Interviewer: What is the target, and where does the binder sit?

Designer: It is dynein light chain from Ditylenchus. A 72-residue minibinder pairs its first strand with an exposed target strand, also reaching the neighbouring helix and the target's N-terminal segment. All structures and outcomes here are a model's predictions, plausible but untested by experiment.

Interviewer: The target sequence is: MYLKSCDYKVIEAEIFLSTVEDRTLQAICDLAWMALQKFSQPTDMAAFLKENCDQSFGASWQCIVGKTFGSFVSVDCANMLNFRIGKTVFLLYKTYSEDEFQVIKSSVRSIKI

The starting binder, our first parent sequence, is: PPRKVILMIAERDGLILMSLNLPVPDEPEAVRVYEVTVRLGGEDVRLRLRVRWRWNPERESFDAEVEDVEIL

Computed backbone of the complex, before any changes:
């Protein structure tokens, strides 16, 4: 069987923060590993991750990739993760789309009684 | 301590064929058998894998060896 002739590698993602379900976390870590194989520039990796996450999990994702960076953001905690593979650190979080933002604004106005 | 996710990557001729998330053991050395469904060549394939895990204290992570793989 060709599966017995494969090289099996174990890659570790160290999770600093995750608020997504385990299936989503696994999928995003897999995408991050693919990005590391496909691209040399962090901006290309970030674009790849953002585009795939938008397609798979809904808009709108933001992604920062680098070896060293600080960050401080205010977002919905339900869609945020920060992890490292090797020396490369990934930060992903979902922000409201324009449509979702308009719904929130409408809800606030509706509460004004 | 930080939570870790283990990606087991199967490669052949420099191409990634599949990625697996397998539960690691609690003990520092174990042999575990897994039954998983993976997507290969556009088809869902059911696999049975036997994996030997060994804790590496220097890296603070597990090493793994796939001892057997069977298509079910």
């Amino acid at each position: 069987m060709y599966l017995k002739s494969c090289d099996y590698k174990v890659i570790e993602a160290e999770i600093f923060l995750s608020t997504v379900e385990d299936r989503t976390l696994q999928a995003i870590c897999d995408l991050a590993w693919m990005a590391l194989q496909k691209f040399s520039q962090p901006t290309d990796m970030a674009a790849f991750l953002k585009e795939n996450c938008d397609q798979s999990f809904g808009a709108s994702w933001q992604c920062i990739v680098g070896k060293t960076f600080g960050s401080f953001v205010s977002v919905d905690c339900a869609n945020m993760l920060n992890f490292r593979i090797g020396k490369t650190v990934f930060l992903l979080y979902k922000t409201y789309s324009e449509d979702e933002f308009q719904v929130i604004k409408s809800s606030v106005r509706s509460i004004k009684i | 301590p930080p939570r870790k996710v283990i990606l087991m990557i199967a490669e052949r001729d420099g191409l990634i064929l599949m990625s697996l998330n397998l539960p690691v053991p609690d003990e520092p050395e174990a042999v575990r058998v897994y039954e998983v469904t993976v997507r290969l060549g556009g088809e869902d394939v059911r696999l049975r894998l036997r994996v030997r895990w060994r804790w590496n204290p220097e890296r603070e992570s597990f090493d793994a060896e796939v001892e057997d793989v069977e298509i079910l």

What does E11V/I16L/L47I/I71T do?

Designer: It gives a large predicted loss, with no reliable placement on the target. Binder loop residue E11 forms a salt bridge with target K9, which valine cannot do. Binder L47 and I71 rest against target L3, and I16 grazes target W33. Any of the four mutations could be responsible.

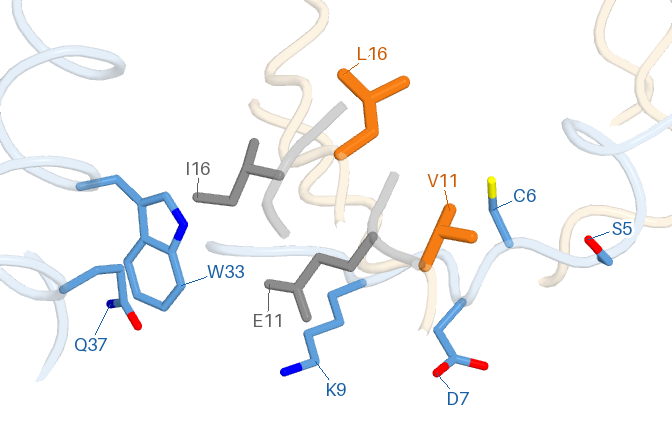
E11V/I16L overlaid on the parent's pose, with old side chains gray, new ones orange and target residues, including K9 and W33, blue. Here and below, any dashes link polar atoms that lie close in one sampled model; a bond that most other predictions lack is treated as absent in the text.

Interviewer: And M18T alone?

Designer: That mutant is a far poorer predicted binder and has no dependable pose. M18, on the binder's second strand, lies against target Y8. Threonine is shorter and more polar, so it probably covers that ring poorly.

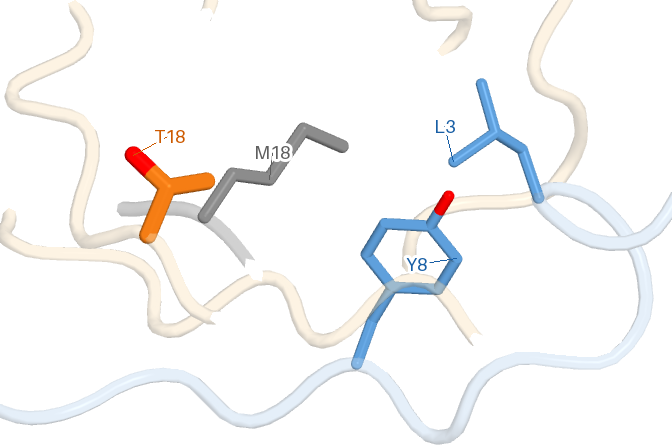
M18T overlaid on the parent's pose, near target L3 and Y8.

Interviewer: What about R3V?

Designer: The modelled interaction gets much weaker, and its geometry becomes uncertain. On the binder's first strand, R3 pairs backbones with target I15 and forms a salt bridge with target D22. Valine lacks both the reach and the charge, though which matters is unclear.

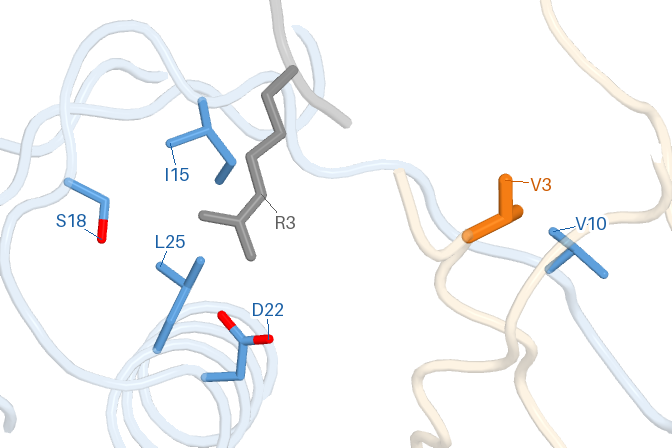
R3V overlaid on the parent's pose, near target I15 and D22.

Interviewer: How does E11D/S19E/A64Y fare?

Designer: It comes out behind in the prediction, without a trustworthy pose. Binder S19 hydrogen-bonds to target D30, so glutamate there might be repelled. E11D shortens the side chain reaching target K9, and A64Y adds bulk near target V10. Their effects cannot be separated.

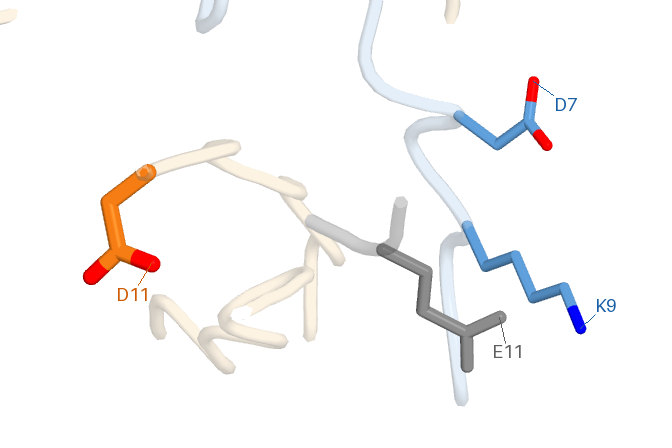
E11D overlaid on the parent's pose, beside target D7 and K9.

Interviewer: What happens with P2R/L7K/N21R?

Designer: It is predicted to bind far more weakly and cannot be placed reliably. Binder L7 nestles against target I11 and C29, a nonpolar spot that probably disfavors lysine's charge. Binder P2 touches target E14 and N21 hydrogen-bonds to target Q26, so the arginines may also contribute.

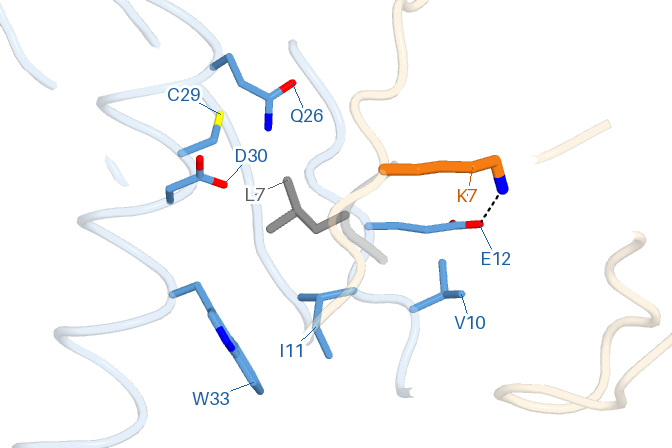
L7K among target I11, C29 and W33.

Interviewer: And R3L?

Designer: It is a large predicted loss, again with an uncertain pose. Leucine is longer than valine, yet it too fails to replace arginine beside target I15 and D22. Nonpolar bulk alone seems insufficient.

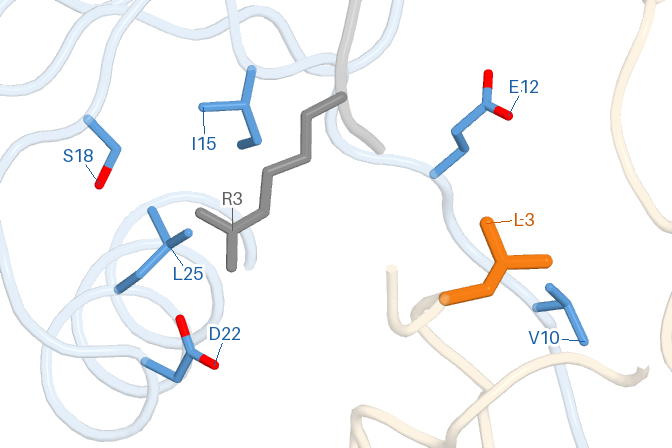
R3L overlaid on the parent's pose, near target I15, D22 and L25.

Interviewer: What does M8I do?

Designer: It makes a far better predicted binder and becomes the parent sequence. On the binder's first strand, M8 leans on target Y8, whereas isoleucine only brushes Y8 and K9. Binder L7, I9 and A10 gain contacts with target Q26, I11 and C6 respectively, while others fade, including binder K4's salt bridge to target E12. The contacts don't readily explain so large a gain. Isoleucine, branched near the backbone, may steady the strand.

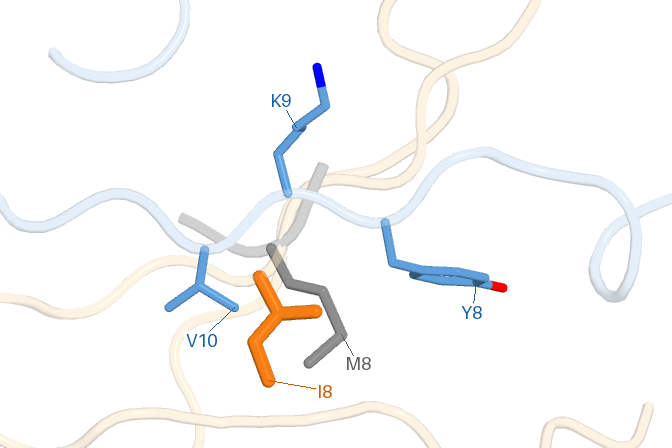
M8I beside target Y8, K9 and V10.

Interviewer: How about I6V/A10L/N21T?

Designer: This mutant falls far behind in the prediction. Binder V6 meets target V10, L10 keeps alanine's contacts with target C6 and Y8, and T21 hydrogen-bonds to target Q26. Binder R3 loses its salt bridge to target D22, but no contact clearly accounts for the drop.

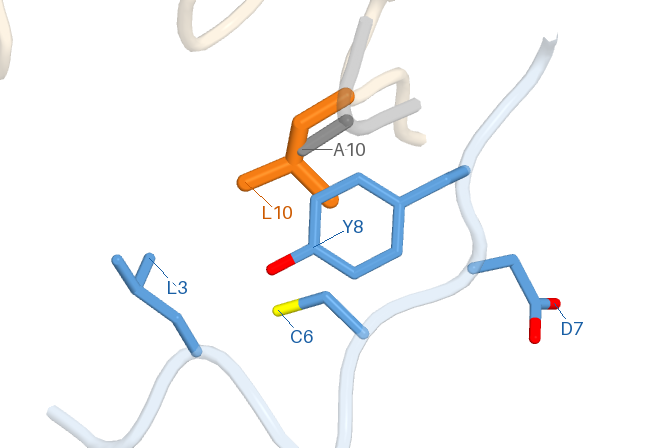
A10L near target C6, D7 and Y8.

Interviewer: And K4A/N21T/D68E/V69I?

Designer: It is a predicted gain, and all four mutations are carried forward. On the binder's fifth strand, I69 adds a backbone hydrogen bond with target L3 and reaches target Y8, while E68 trades a salt bridge with target K4 for contact with target Y2. Binder T21 hydrogen-bonds to target Q26, which the parent's asparagine only skims, and touches target D22. Binder position 4 remains marginal. A closer fit to the target's N-terminal segment may help, but no mutation is isolated.

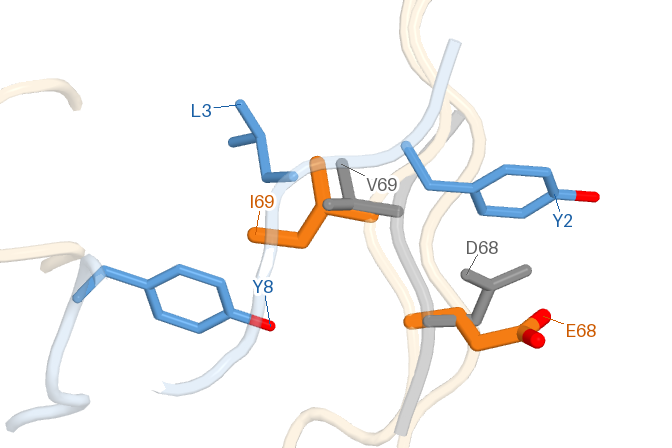
V69I/D68E near target Y2, L3 and Y8, with the old binder overlaid on the new pose.

Interviewer: What comes of S19Y/T21K/W53R/E70Y?

Designer: The modelled interaction gets far weaker, leaving no credible pose. Binder S19, T21 and E70 hydrogen-bond to target D30, Q26 and Y2 respectively, and larger replacements may not fit those arrangements. Binder W53 hardly meets the target, so arginine there might instead disturb the fold.

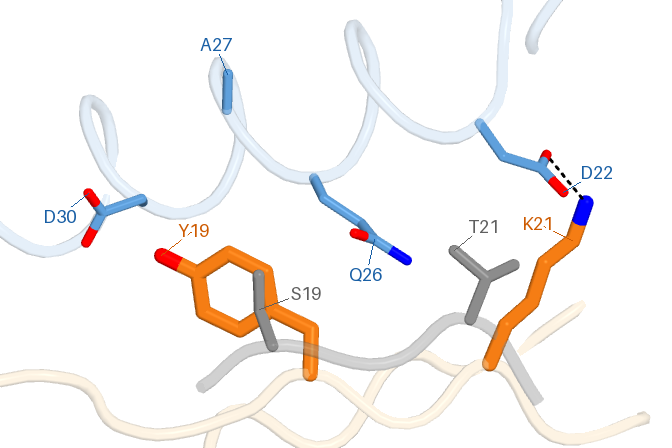
S19Y/T21K beside target D22, Q26 and D30.

Interviewer: What about I6V/R12P/L22F?

Designer: It is predicted to bind more tightly and becomes the parent sequence. The binder's first strand slips by one residue. Whereas I6 lies against target E12, V6 takes over binder V5's backbone pairing with target A13 and sits among target I15, L25, Q26 and C29, a largely nonpolar pocket. Binder I8 now faces target C29 and W33, and A10 also meets W33. In the binder's loop, P12 engages target D7 and K9, where arginine has no lasting contact. Binder position 22 stays off the interface. I6V also appears in an earlier losing mutant, so context seems to matter.

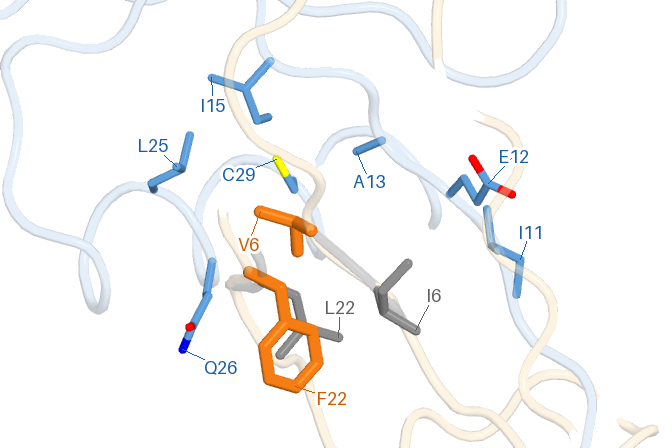
I6V/L22F, with target A13, I15, L25 and C29.

Interviewer: How does A10T/R59N/S61M/F62N do?

Designer: It is a much poorer predicted binder. Binder A10 pairs backbones with target K9 and touches target W33, and threonine does neither. R59N removes a salt bridge to target E14, and S61M a hydrogen bond to it, while binder position 62 stays peripheral. Either patch could explain the loss.

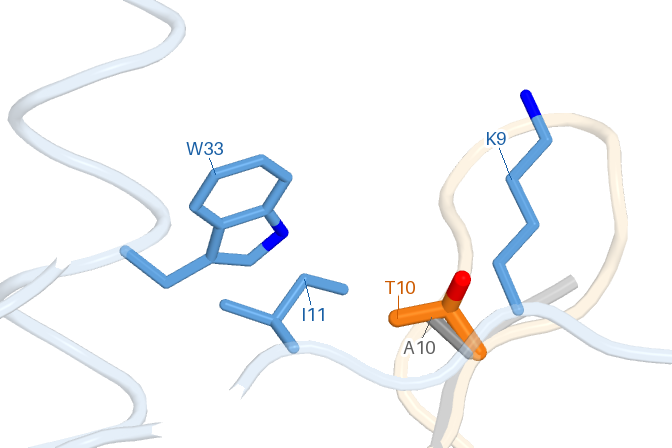
A10T near target K9, I11 and W33.

Interviewer: And P2T/V6M/S19M/I69K?

Designer: The prediction puts it far behind, with no secure placement. Methionine may overfill binder V6's pocket, and it cannot reproduce S19's hydrogen bond to target D30. I69K brings a charge to target L3 and Y8, and P2T removes a ring resting on target E14 and F16. The blame could be shared.

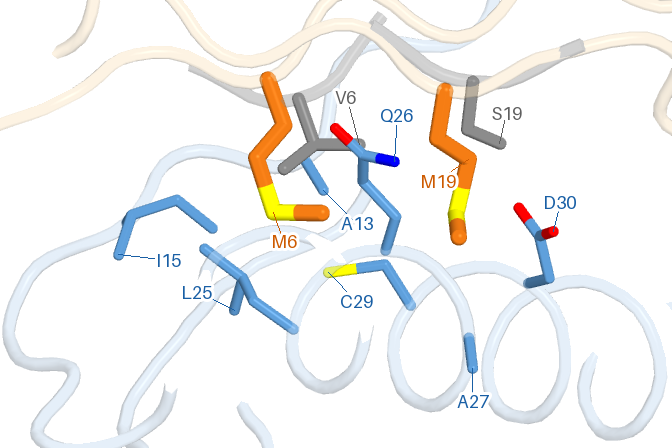
V6M/S19M overlaid on the parent's pose, near target I15, L25, C29 and D30.

Interviewer: What does V6A do alone?

Designer: It is predicted to bind more weakly. Alanine keeps the backbone bond to target A13 but loses valine's contacts with target I15, L25, Q26 and C29. Binder S19 and T21 also lose some hold on that helix. Filling the pocket appears to matter beyond strand pairing.

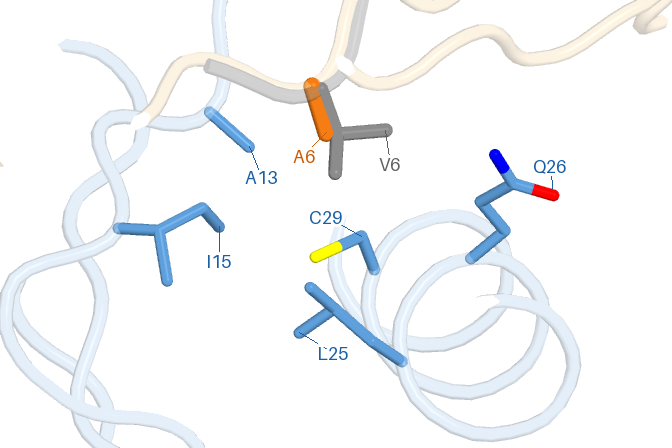
V6A among target A13, I15, L25, Q26 and C29.

Interviewer: How about I8M/A10L/P12R?

Designer: A large predicted loss results. Binder M8 leaves target W33 but reaches others, including target A13 and I85. Binder L10 adds contact with target I11, and R12 bonds to target D7 instead of K9, while binder I16 loses target M34. Crowding is possible, but these broader contacts don't explain the result.

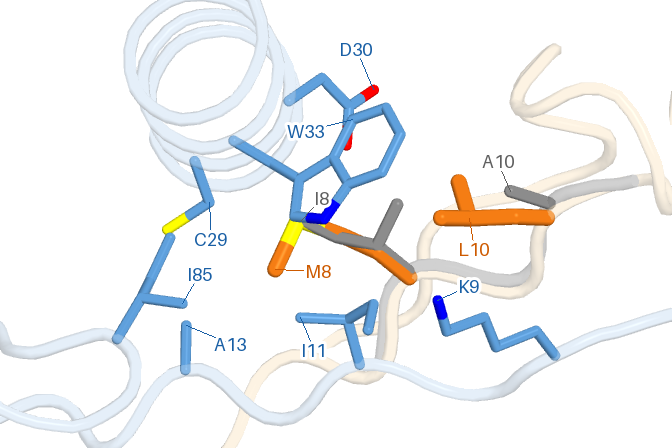
I8M/A10L near target I11, C29, W33 and I85.

Interviewer: What does R3V do in this parent sequence?

Designer: The modelled interaction again gets much weaker, with no reliable pose. Here binder R3 has only a backbone bond to target I15, which valine could in principle keep. The salt bridge to target D22 is already absent, so the contacts leave the preference for arginine unexplained.

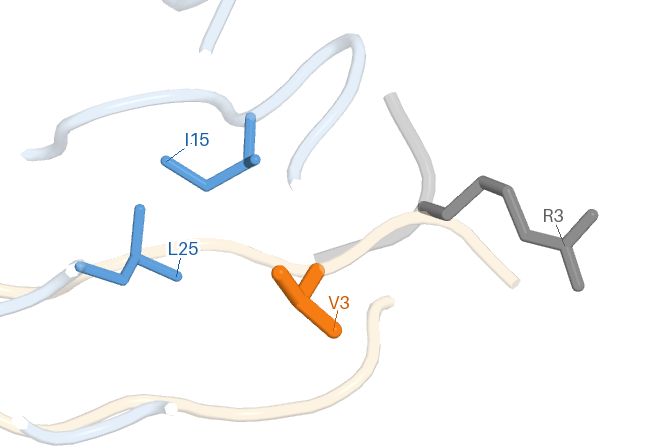
R3V near target I15 and L25.

Interviewer: And I8M/E68D/I69V?

Designer: Restoring those starting residues gives a far poorer predicted binder of uncertain placement. It alters binder I8 against target C29 and W33, E68 against target Y2, and I69 against target L3 and Y8. This fits a preference for isoleucine at binder position 8 without isolating it.

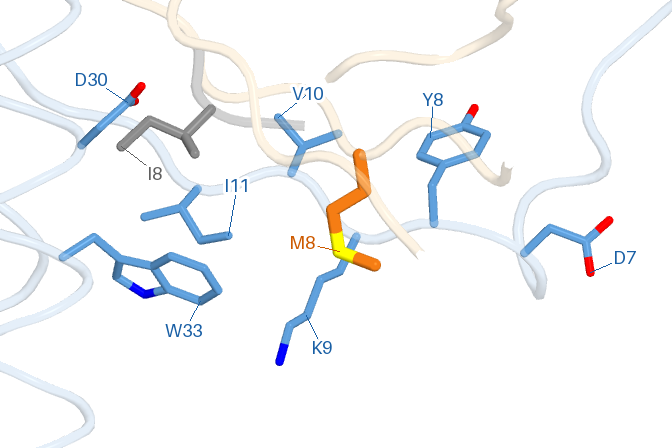
I8M overlaid on the parent's pose, near target Y8, I11 and W33.

Interviewer: What about E11D alone?

Designer: Predicted binding is essentially unchanged, and the parent sequence stays. Either acid only skirts target D7, Y8 and K9, which probably explains the tolerance. Binder A10 gains a contact with target K9 as P12 loses its hydrogen bond there.

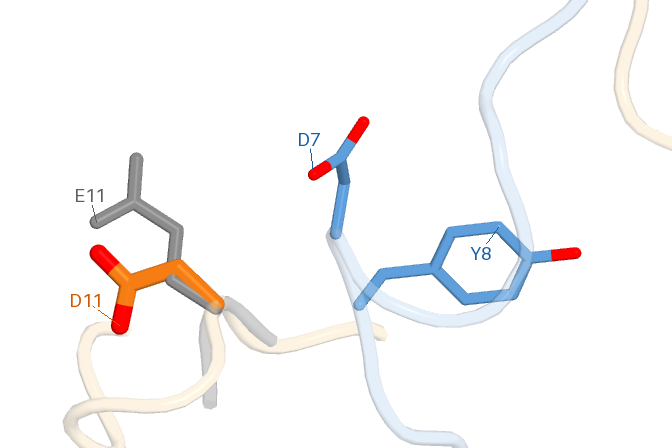
E11D beside target D7 and Y8.

Interviewer: Which design is best overall?

Designer: The one carrying K4A/I6V/M8I/R12P/N21T/L22F/D68E/V69I, a far better predicted binder than the start, with a confidently modelled interface. Its sequence is: PPRAVVLIIAEPDGLILMSLTFPVPDEPEAVRVYEVTVRLGGEDVRLRLRVRWRWNPERESFDAEVEEIEIL

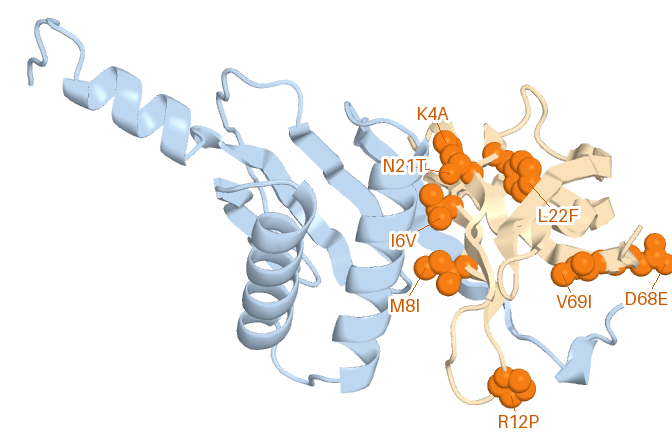
The whole final complex, with the target pale blue, the binder pale orange and side chains that differ from the start as orange spheres.

Interviewer: What does this target want from a binder?

Designer: The predictions favor a strand whose positions 4, 6, 8 and 10 pair with the backbone of target I15, A13, I11 and K9. On the binder, they favor valine at 6 to fill the pocket beside the target helix, isoleucine at 8 against target C29 and W33, and arginine at 3. Methionine at 18 beats threonine, at least in the starting design.

Less certainly, since these mutations come in groups, they favor a small alanine at binder position 10, small hydroxyl side chains at 19 and 21 for target D30 and Q26, and isoleucine at 69 for target L3 and Y8. Binder R59 and S61 supply polar partners for target E14. They disfavor shrinking binder V6, methionine at 8, valine or leucine at 3, and probably bulk at 10 or 19 or a charge facing the target's nonpolar patches.